Biochemist: The target is a bacterial TRCF domain-containing protein, possibly just one domain of it, and the site is a mostly helical surface bordered by loops. The binder is an 81-residue minibinder.

Target: VQRDKSECLINLRVDAYIPETYIADGPGRIEAYKRIAAIQTPEDAADVLDELIDRYGDPPPSVSDLVNVSLARVQA

Starting binder: NNDDLDDEELEDFRAVLELFVLTKNPSIDDLRYLLGLLRRSGDRARRAARIAREVFAEARRRDPADADAYREIYDLIAAIQ

This is the structural model for those sequences.
């Protein structure tokens, strides 16, 4: 069964970022980007999301999509 | 070991830059902050600038219509070296 690699990339091009309304602090946003970029496994993705929820609350779809983009990048 | 930590930080840096390119929606202020952190590290800053140049040169080849956005990024990278 073939992985839908190109479909993932196309679907993730829309609104995958950390908005200032979720993390207003510039250094905090960069730290979050670093943690998201370090995702290697679905467990890593879940851990990052749990930390974000604890610190900033339920993430908006753009943040969830960013986590999915990062995970898809390493699984391809 | 300091070398191990430096290599890990460079891997994090590359991964963040790849996400910025892949999403086509990076905040220029966030890029400035990230690149500004590298100016505090001599040899590591040189390696990171090479990585950033490679990532954004490939991005520019794929989507040359965004040349103005990449111009500012190239200027920031040049300031590191």
């Amino acid at each position: 069964v073939q992985r839908d690699k190109s479909e993932c990339l196309i679907n993730l091009r829309v609104d995958a970022y950390i908005p200032e309304t979720y993390i207003a602090d510039g250094p905090g946003r960069i730290e979050a980007y670093k943690r998201i970029a370090a995702i290697q496994t679905p467990e890593d993705a879940a851990d990052v999301l749990d930390e974000l929820i604890d610190r900033y609350g339920d993430p908006p779809p753009s943040v969830s999509d960013l986590v999915n983009v990062s995970l898809a990048r390493v699984q391809a | 070991n300091n070398d191990d930590l430096d290599d890990e930080e460079l891997e994090d840096f590359r991964a963040v830059l790849e996400l910025f390119v892949l999403t086509k929606n990076p905040s220029i202020d966030d890029l400035r902050y990230l690149l500004g952190l590298l100016r505090r590290s001599g040899d590591r800053a040189r390696r990171a600038a090479r990585i950033a140049r490679e990532v954004f040169a490939e991005a520019r080849r794929r989507d040359p219509a965004d040349a103005d956005a990449y111009r500012e990024i190239y200027d920031l990278i040049a300031a590191i070296q």

Structural biologist: Every structure and outcome here is a prediction, and no binding measurements are involved. Each trial mutates the template, meaning the best design so far. Initially, the binder's first helix lies against target Y33, K34, A37, V69 and R73, and its second against P27, R29 and I30.

Biochemist: What does V16M do in the binder's first helix?

Structural biologist: The prediction is essentially unchanged, so the template stays. Valine rests on target Y33 and K34. The longer methionine also reaches A37, without evident benefit.

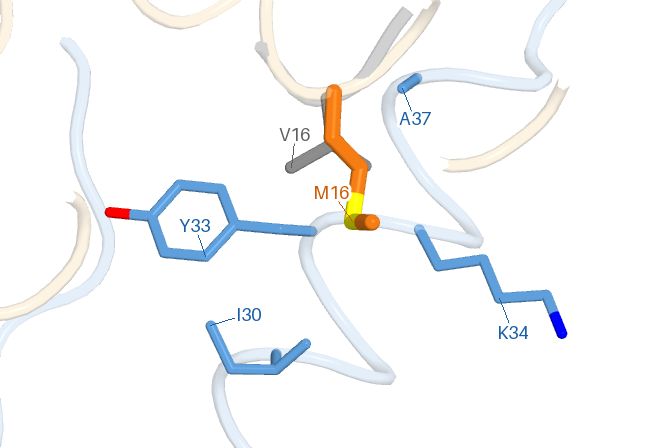
V16M beside target Y33, K34 and A37, with the old side chain gray, the new one orange and target residues blue. These views use one predicted model apiece and draw its polar contacts as dashes; only those that persist from model to model count as bonds in the text.

Biochemist: And L19P?

Structural biologist: It is a far poorer predicted binder. Leucine nestles against target I36, A37 and S70, while the mutant cannot be placed reliably. Proline probably both removes that packing and disrupts the helix.

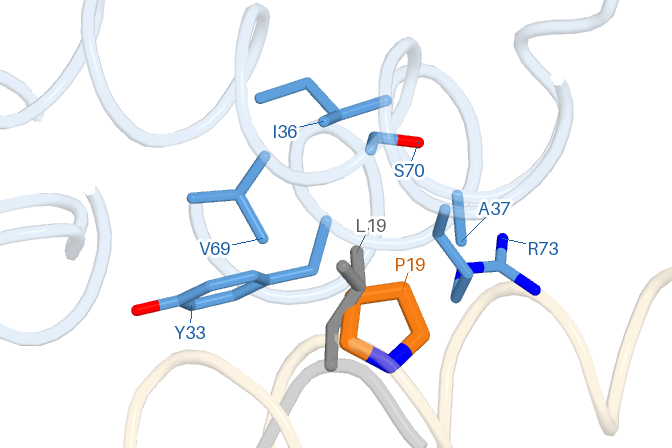
L19P overlaid on the template's pose, near target I36, A37 and S70.

Biochemist: What about L22A, one helical turn along?

Structural biologist: It comes out about level and is not kept. Leucine leans on target V69, whereas alanine only grazes R13, V69 and R73, so that packing seems dispensable.

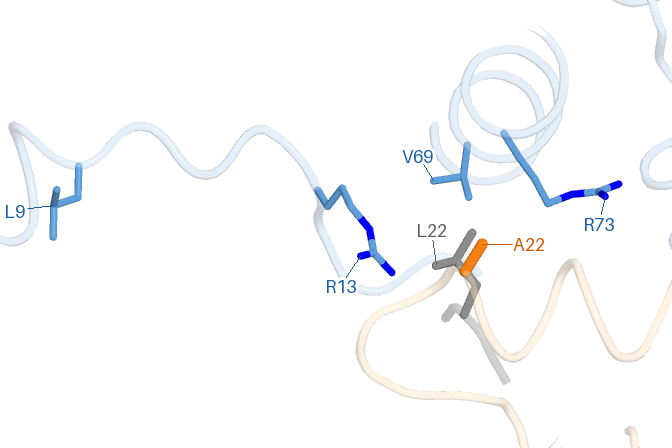
L22A with target R13, V69 and R73.

Biochemist: How do D12Q, E18W, L19Y and Y33I fare together?

Structural biologist: The calculation strongly disfavors them and finds no dependable pose. Binder E18 gives up the charge that pairs with target R73, and tyrosine may be too bulky for L19's niche, but no single mutation can be blamed.

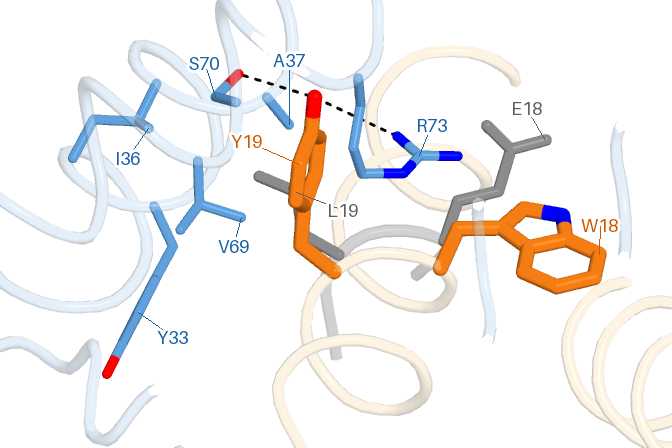
L19Y and E18W near target I36, A37, S70 and R73.

Biochemist: And A15W, V16A, L19Y and F20M?

Structural biologist: They fall far behind in the prediction, with the binding mode again uncertain. All four alter the first helix's contact face. Large rings at 15 and 19 could crowd target A37, while the other two may weaken packing on target Y33.

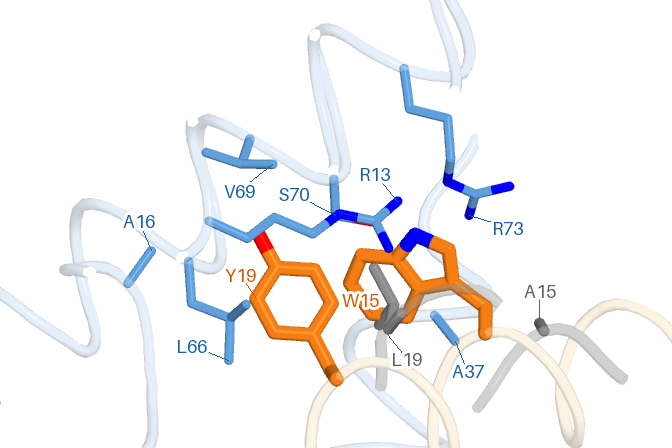
L19Y and A15W near target A37, L66 and S70.

Biochemist: What happens with N25H, Y33E and A57D?

Structural biologist: This is a better predicted binder and becomes the template. In the binder's loop, histidine settles against target Y17, where asparagine had no lasting contact. Glutamate at binder 33 keeps tyrosine's contacts with target P27 and I30 and adds G26. Position 57 stays off the interface. Either new contact might help, but the credit cannot be divided.

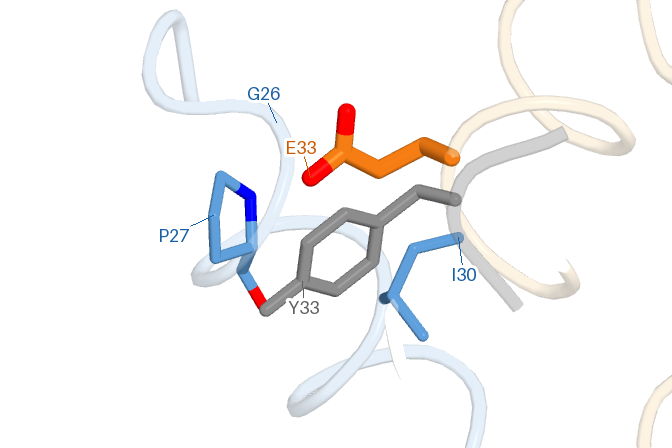
Y33E with target G26, P27 and I30.

Biochemist: Then E18R, E33Y and L37R?

Structural biologist: The set is disfavored by the calculation, and its placement is unreliable. Arginine at 18 would face target R73 with a like charge, and at 37 it replaces a leucine lying on hydrophobic target I30. Both are plausible costs, as is restoring tyrosine at binder 33.

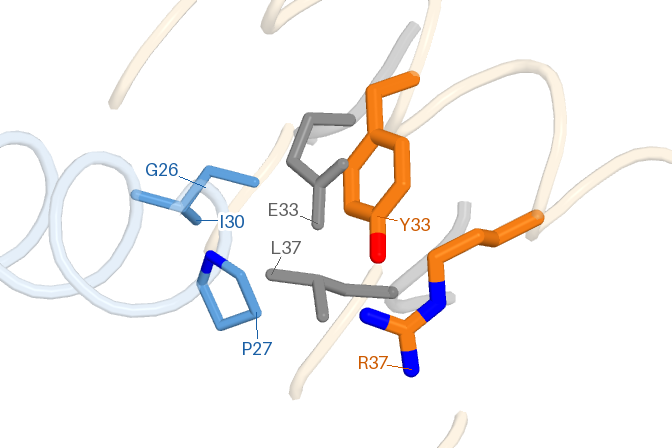
E33Y and L37R near target G26, P27 and I30.

Biochemist: How about V16P, F20H and L22G?

Structural biologist: They make a much poorer predicted binder, with no convincing pose. Binder V16 and F20 both lay against target Y33, and L22 against R73. Proline and glycine tend to destabilize helices, and histidine is more polar than phenylalanine, so both shape and packing may suffer.

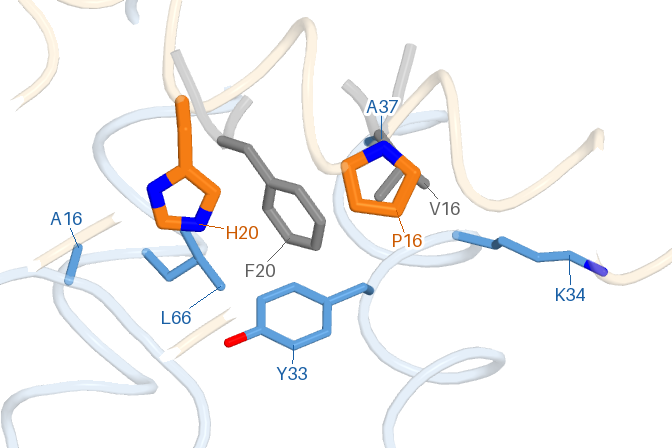
V16P and F20H near target Y33, K34 and A37.

Biochemist: What of E18Y, D30E and E33I?

Structural biologist: That variant comes out behind in the prediction. Tyrosine loses the salt bridge to target R73. Glutamate at binder 30 preserves the one to target R29 and touches target Y33, while isoleucine keeps the contacts with target G26, P27 and I30. The lost charge pair is the likeliest cause, though it is not isolated.

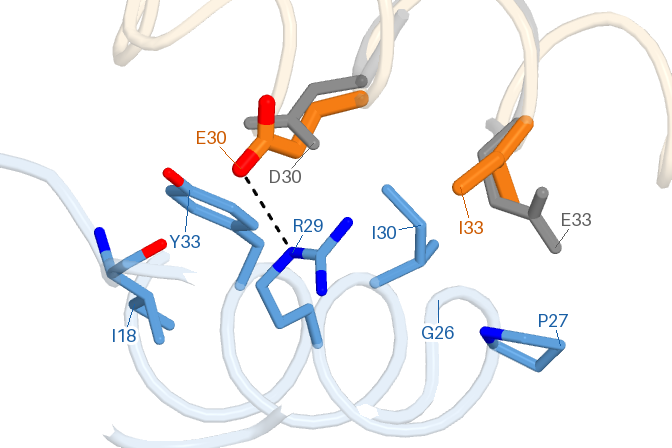
D30E and E33I with target P27, R29, I30 and Y33.

Biochemist: And L34W, in the second helix?

Structural biologist: The calculation favors it, making it the new template. Leucine touched target I30, and tryptophan spans both I30 and K34, its broad ring presumably suiting the lysine's hydrocarbon stem. Binder E9 also gains a salt bridge to target K34, while binder V16 loses touch with that lysine.

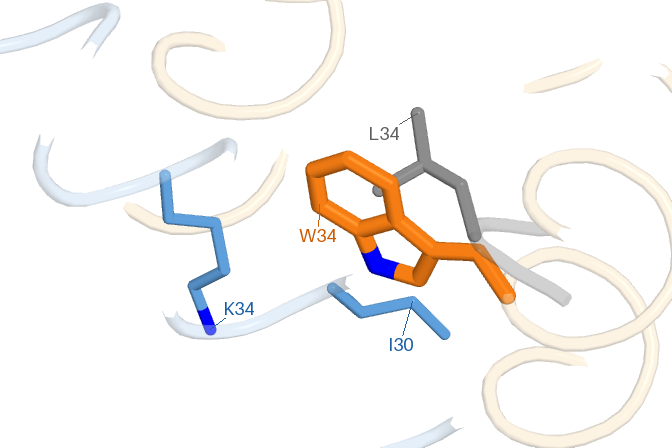
L34W with target I30 and K34.

Biochemist: What do L22A, K24P, A49L and R60A do?

Structural biologist: They trail far behind in the prediction. Alanine at 22 loses target V69 but keeps R73, and L22A alone was neutral earlier. The other three positions have no stable target contacts before or after. However, binder H25 leaves target Y17 and binder D30 stops packing on R29, so proline may distort the loop, or the third-helix mutations may disturb the fold.

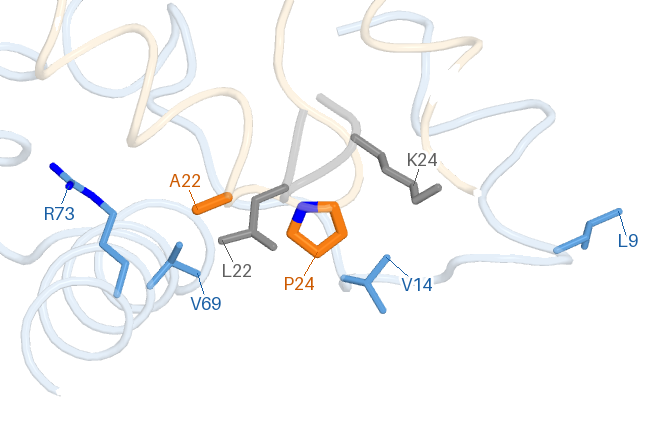
L22A and K24P with target L9, V14, V69 and R73.

Biochemist: Next, E18G, L19Y and E33L?

Structural biologist: They are heavily disfavored by the calculation, leaving no trustworthy pose. Binder E18 only brushes target R73 in this template, but glycine may loosen the helix. Tyrosine again replaces the leucine against target A37 and S70, a recurring suspect, and E33L changes the side chain facing target G26, P27 and I30.

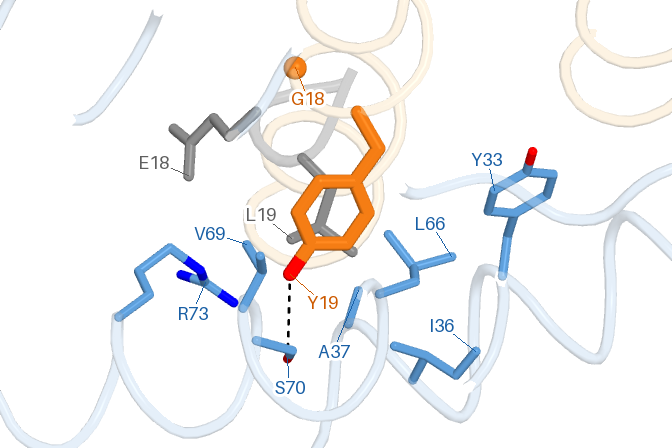
L19Y and E18G near target A37, S70 and R73.

Biochemist: And E18W, L19Q, F20Y and W34E?

Structural biologist: The result is a far poorer predicted binder, in a shifted pose. Glutamine hydrogen-bonds to the backbone of target Y33, and glutamate at binder 34 pairs with target K34. But binder 20 loses its hold on target Y33, binder 34 leaves I30, and tryptophan at 18 only skims R73. The new polar bonds apparently cannot replace the hydrophobic packing.

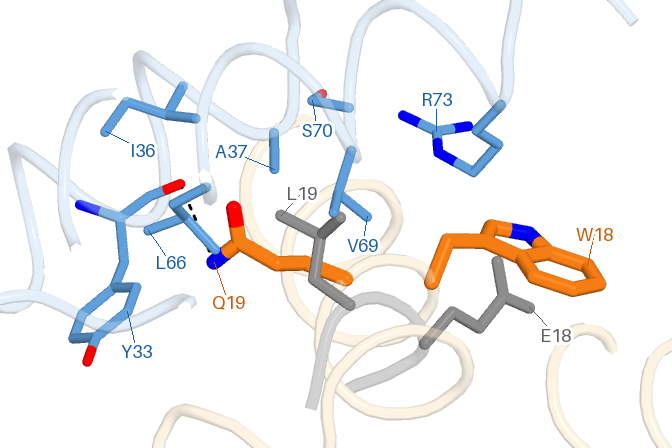
L19Q and E18W with target Y33, A37, L66 and R73.

Biochemist: What does L22A do alone on this template?

Structural biologist: The prediction hardly moves, and the template stands. Alanine keeps target R73 and loses V69. Binder E9's salt bridge to target K34 also disappears, suggesting that neither lost contact matters much.

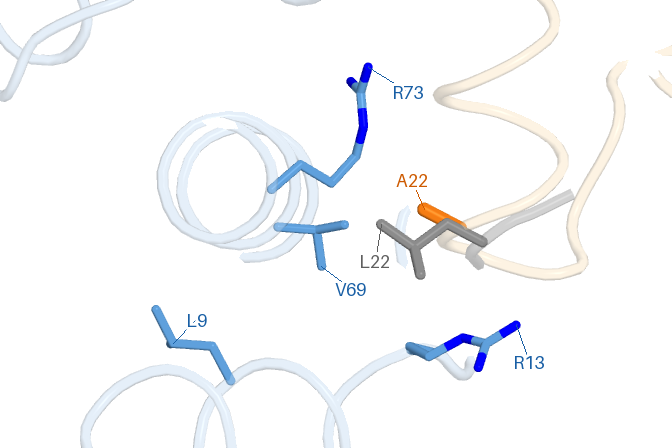
L22A with target L9, V69 and R73.

Biochemist: How about L22A with H25F, W34Y and A69I?

Structural biologist: This comes out ahead in the prediction and becomes the template. Tyrosine covers target I30 and K34 as tryptophan did, and alanine still touches R73. Phenylalanine drops histidine's contact with target Y17, and binder 69 stays off the interface. Meanwhile binder D30 hydrogen-bonds to target Y33, V16 regains target K34, and L37 reaches target P27. A subtly improved fit may be responsible, but the contacts single out no mutation.

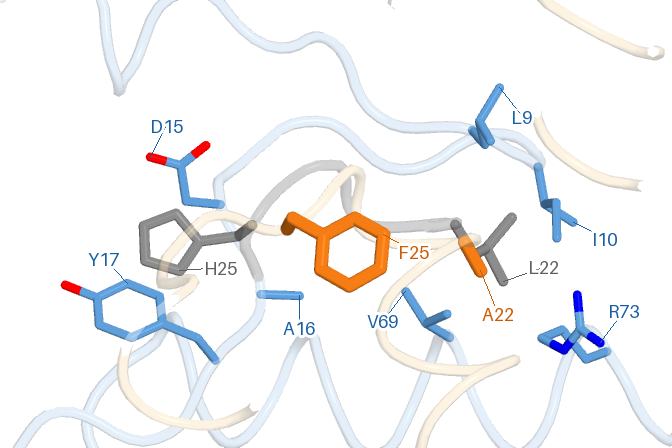
H25F and L22A with target Y17, V69 and R73.

Biochemist: And E9A, E18R and K24P?

Structural biologist: The calculation disfavors them by a wide margin. Binder 9 has no persistent contact either way. Arginine at 18 makes a backbone hydrogen bond with target R73, but turns a salt bridge into a meeting of like charges. Proline loses lysine's faint touch on target E7 and may strain the loop. E18R and K24P each appeared in an earlier losing set, so either could be at fault.

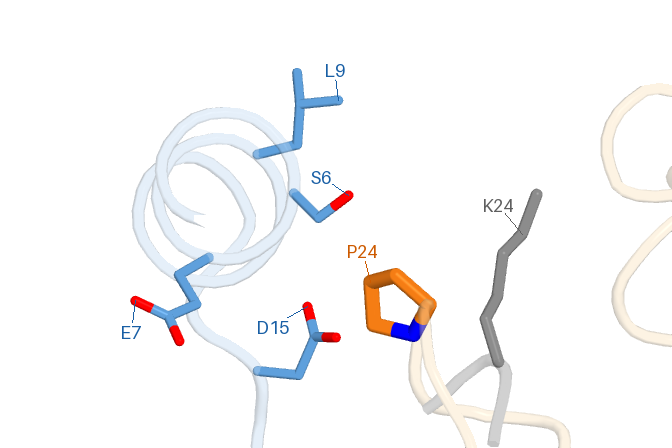
K24P with target S6, E7, L9 and D15.

Biochemist: Which design is best overall?

Structural biologist: The template carrying L22A, N25F, Y33E, L34Y, A57D and A69I relative to the start. It is a far better predicted binder than the starting design, with a confidently modelled interface.

Final binder: NNDDLDDEELEDFRAVLELFVATKFPSIDDLREYLGLLRRSGDRARRAARIAREVFDEARRRDPADADIYREIYDLIAAIQ

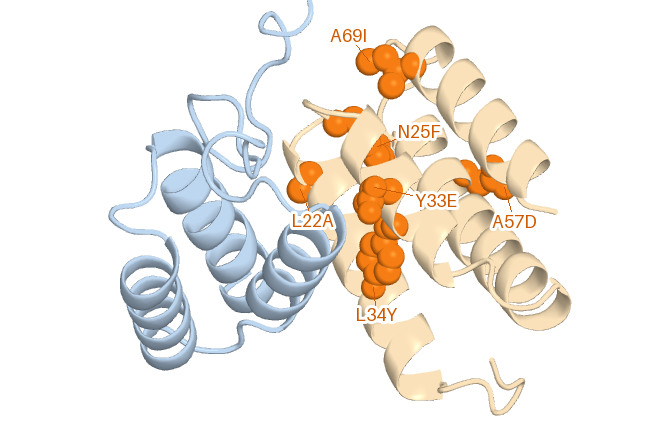
The final complex, with the target pale blue, the binder pale orange and side chains that differ from the start as orange spheres.

Biochemist: So what does this target want from a binder?

Structural biologist: The predictions favor a hydrophobic first-helix face, with L19 against target A37, L66 and S70, and V16 and F20 against target Y33. Methionine is tolerated at 16 and alanine at 22. In the second helix, they favor an aromatic ring at 34 across target I30 and K34, the only gain traced to a single mutation. The best design also places E33 and L37 against target I30, and acidic side chains at 18 and 30 opposite target R73 and R29.

They argue against proline or glycine in the first helix, proline at binder 24, arginine at 18, and bulky or polar replacements for L19. Apart from L19P, those warnings rest on combined mutations and are less certain.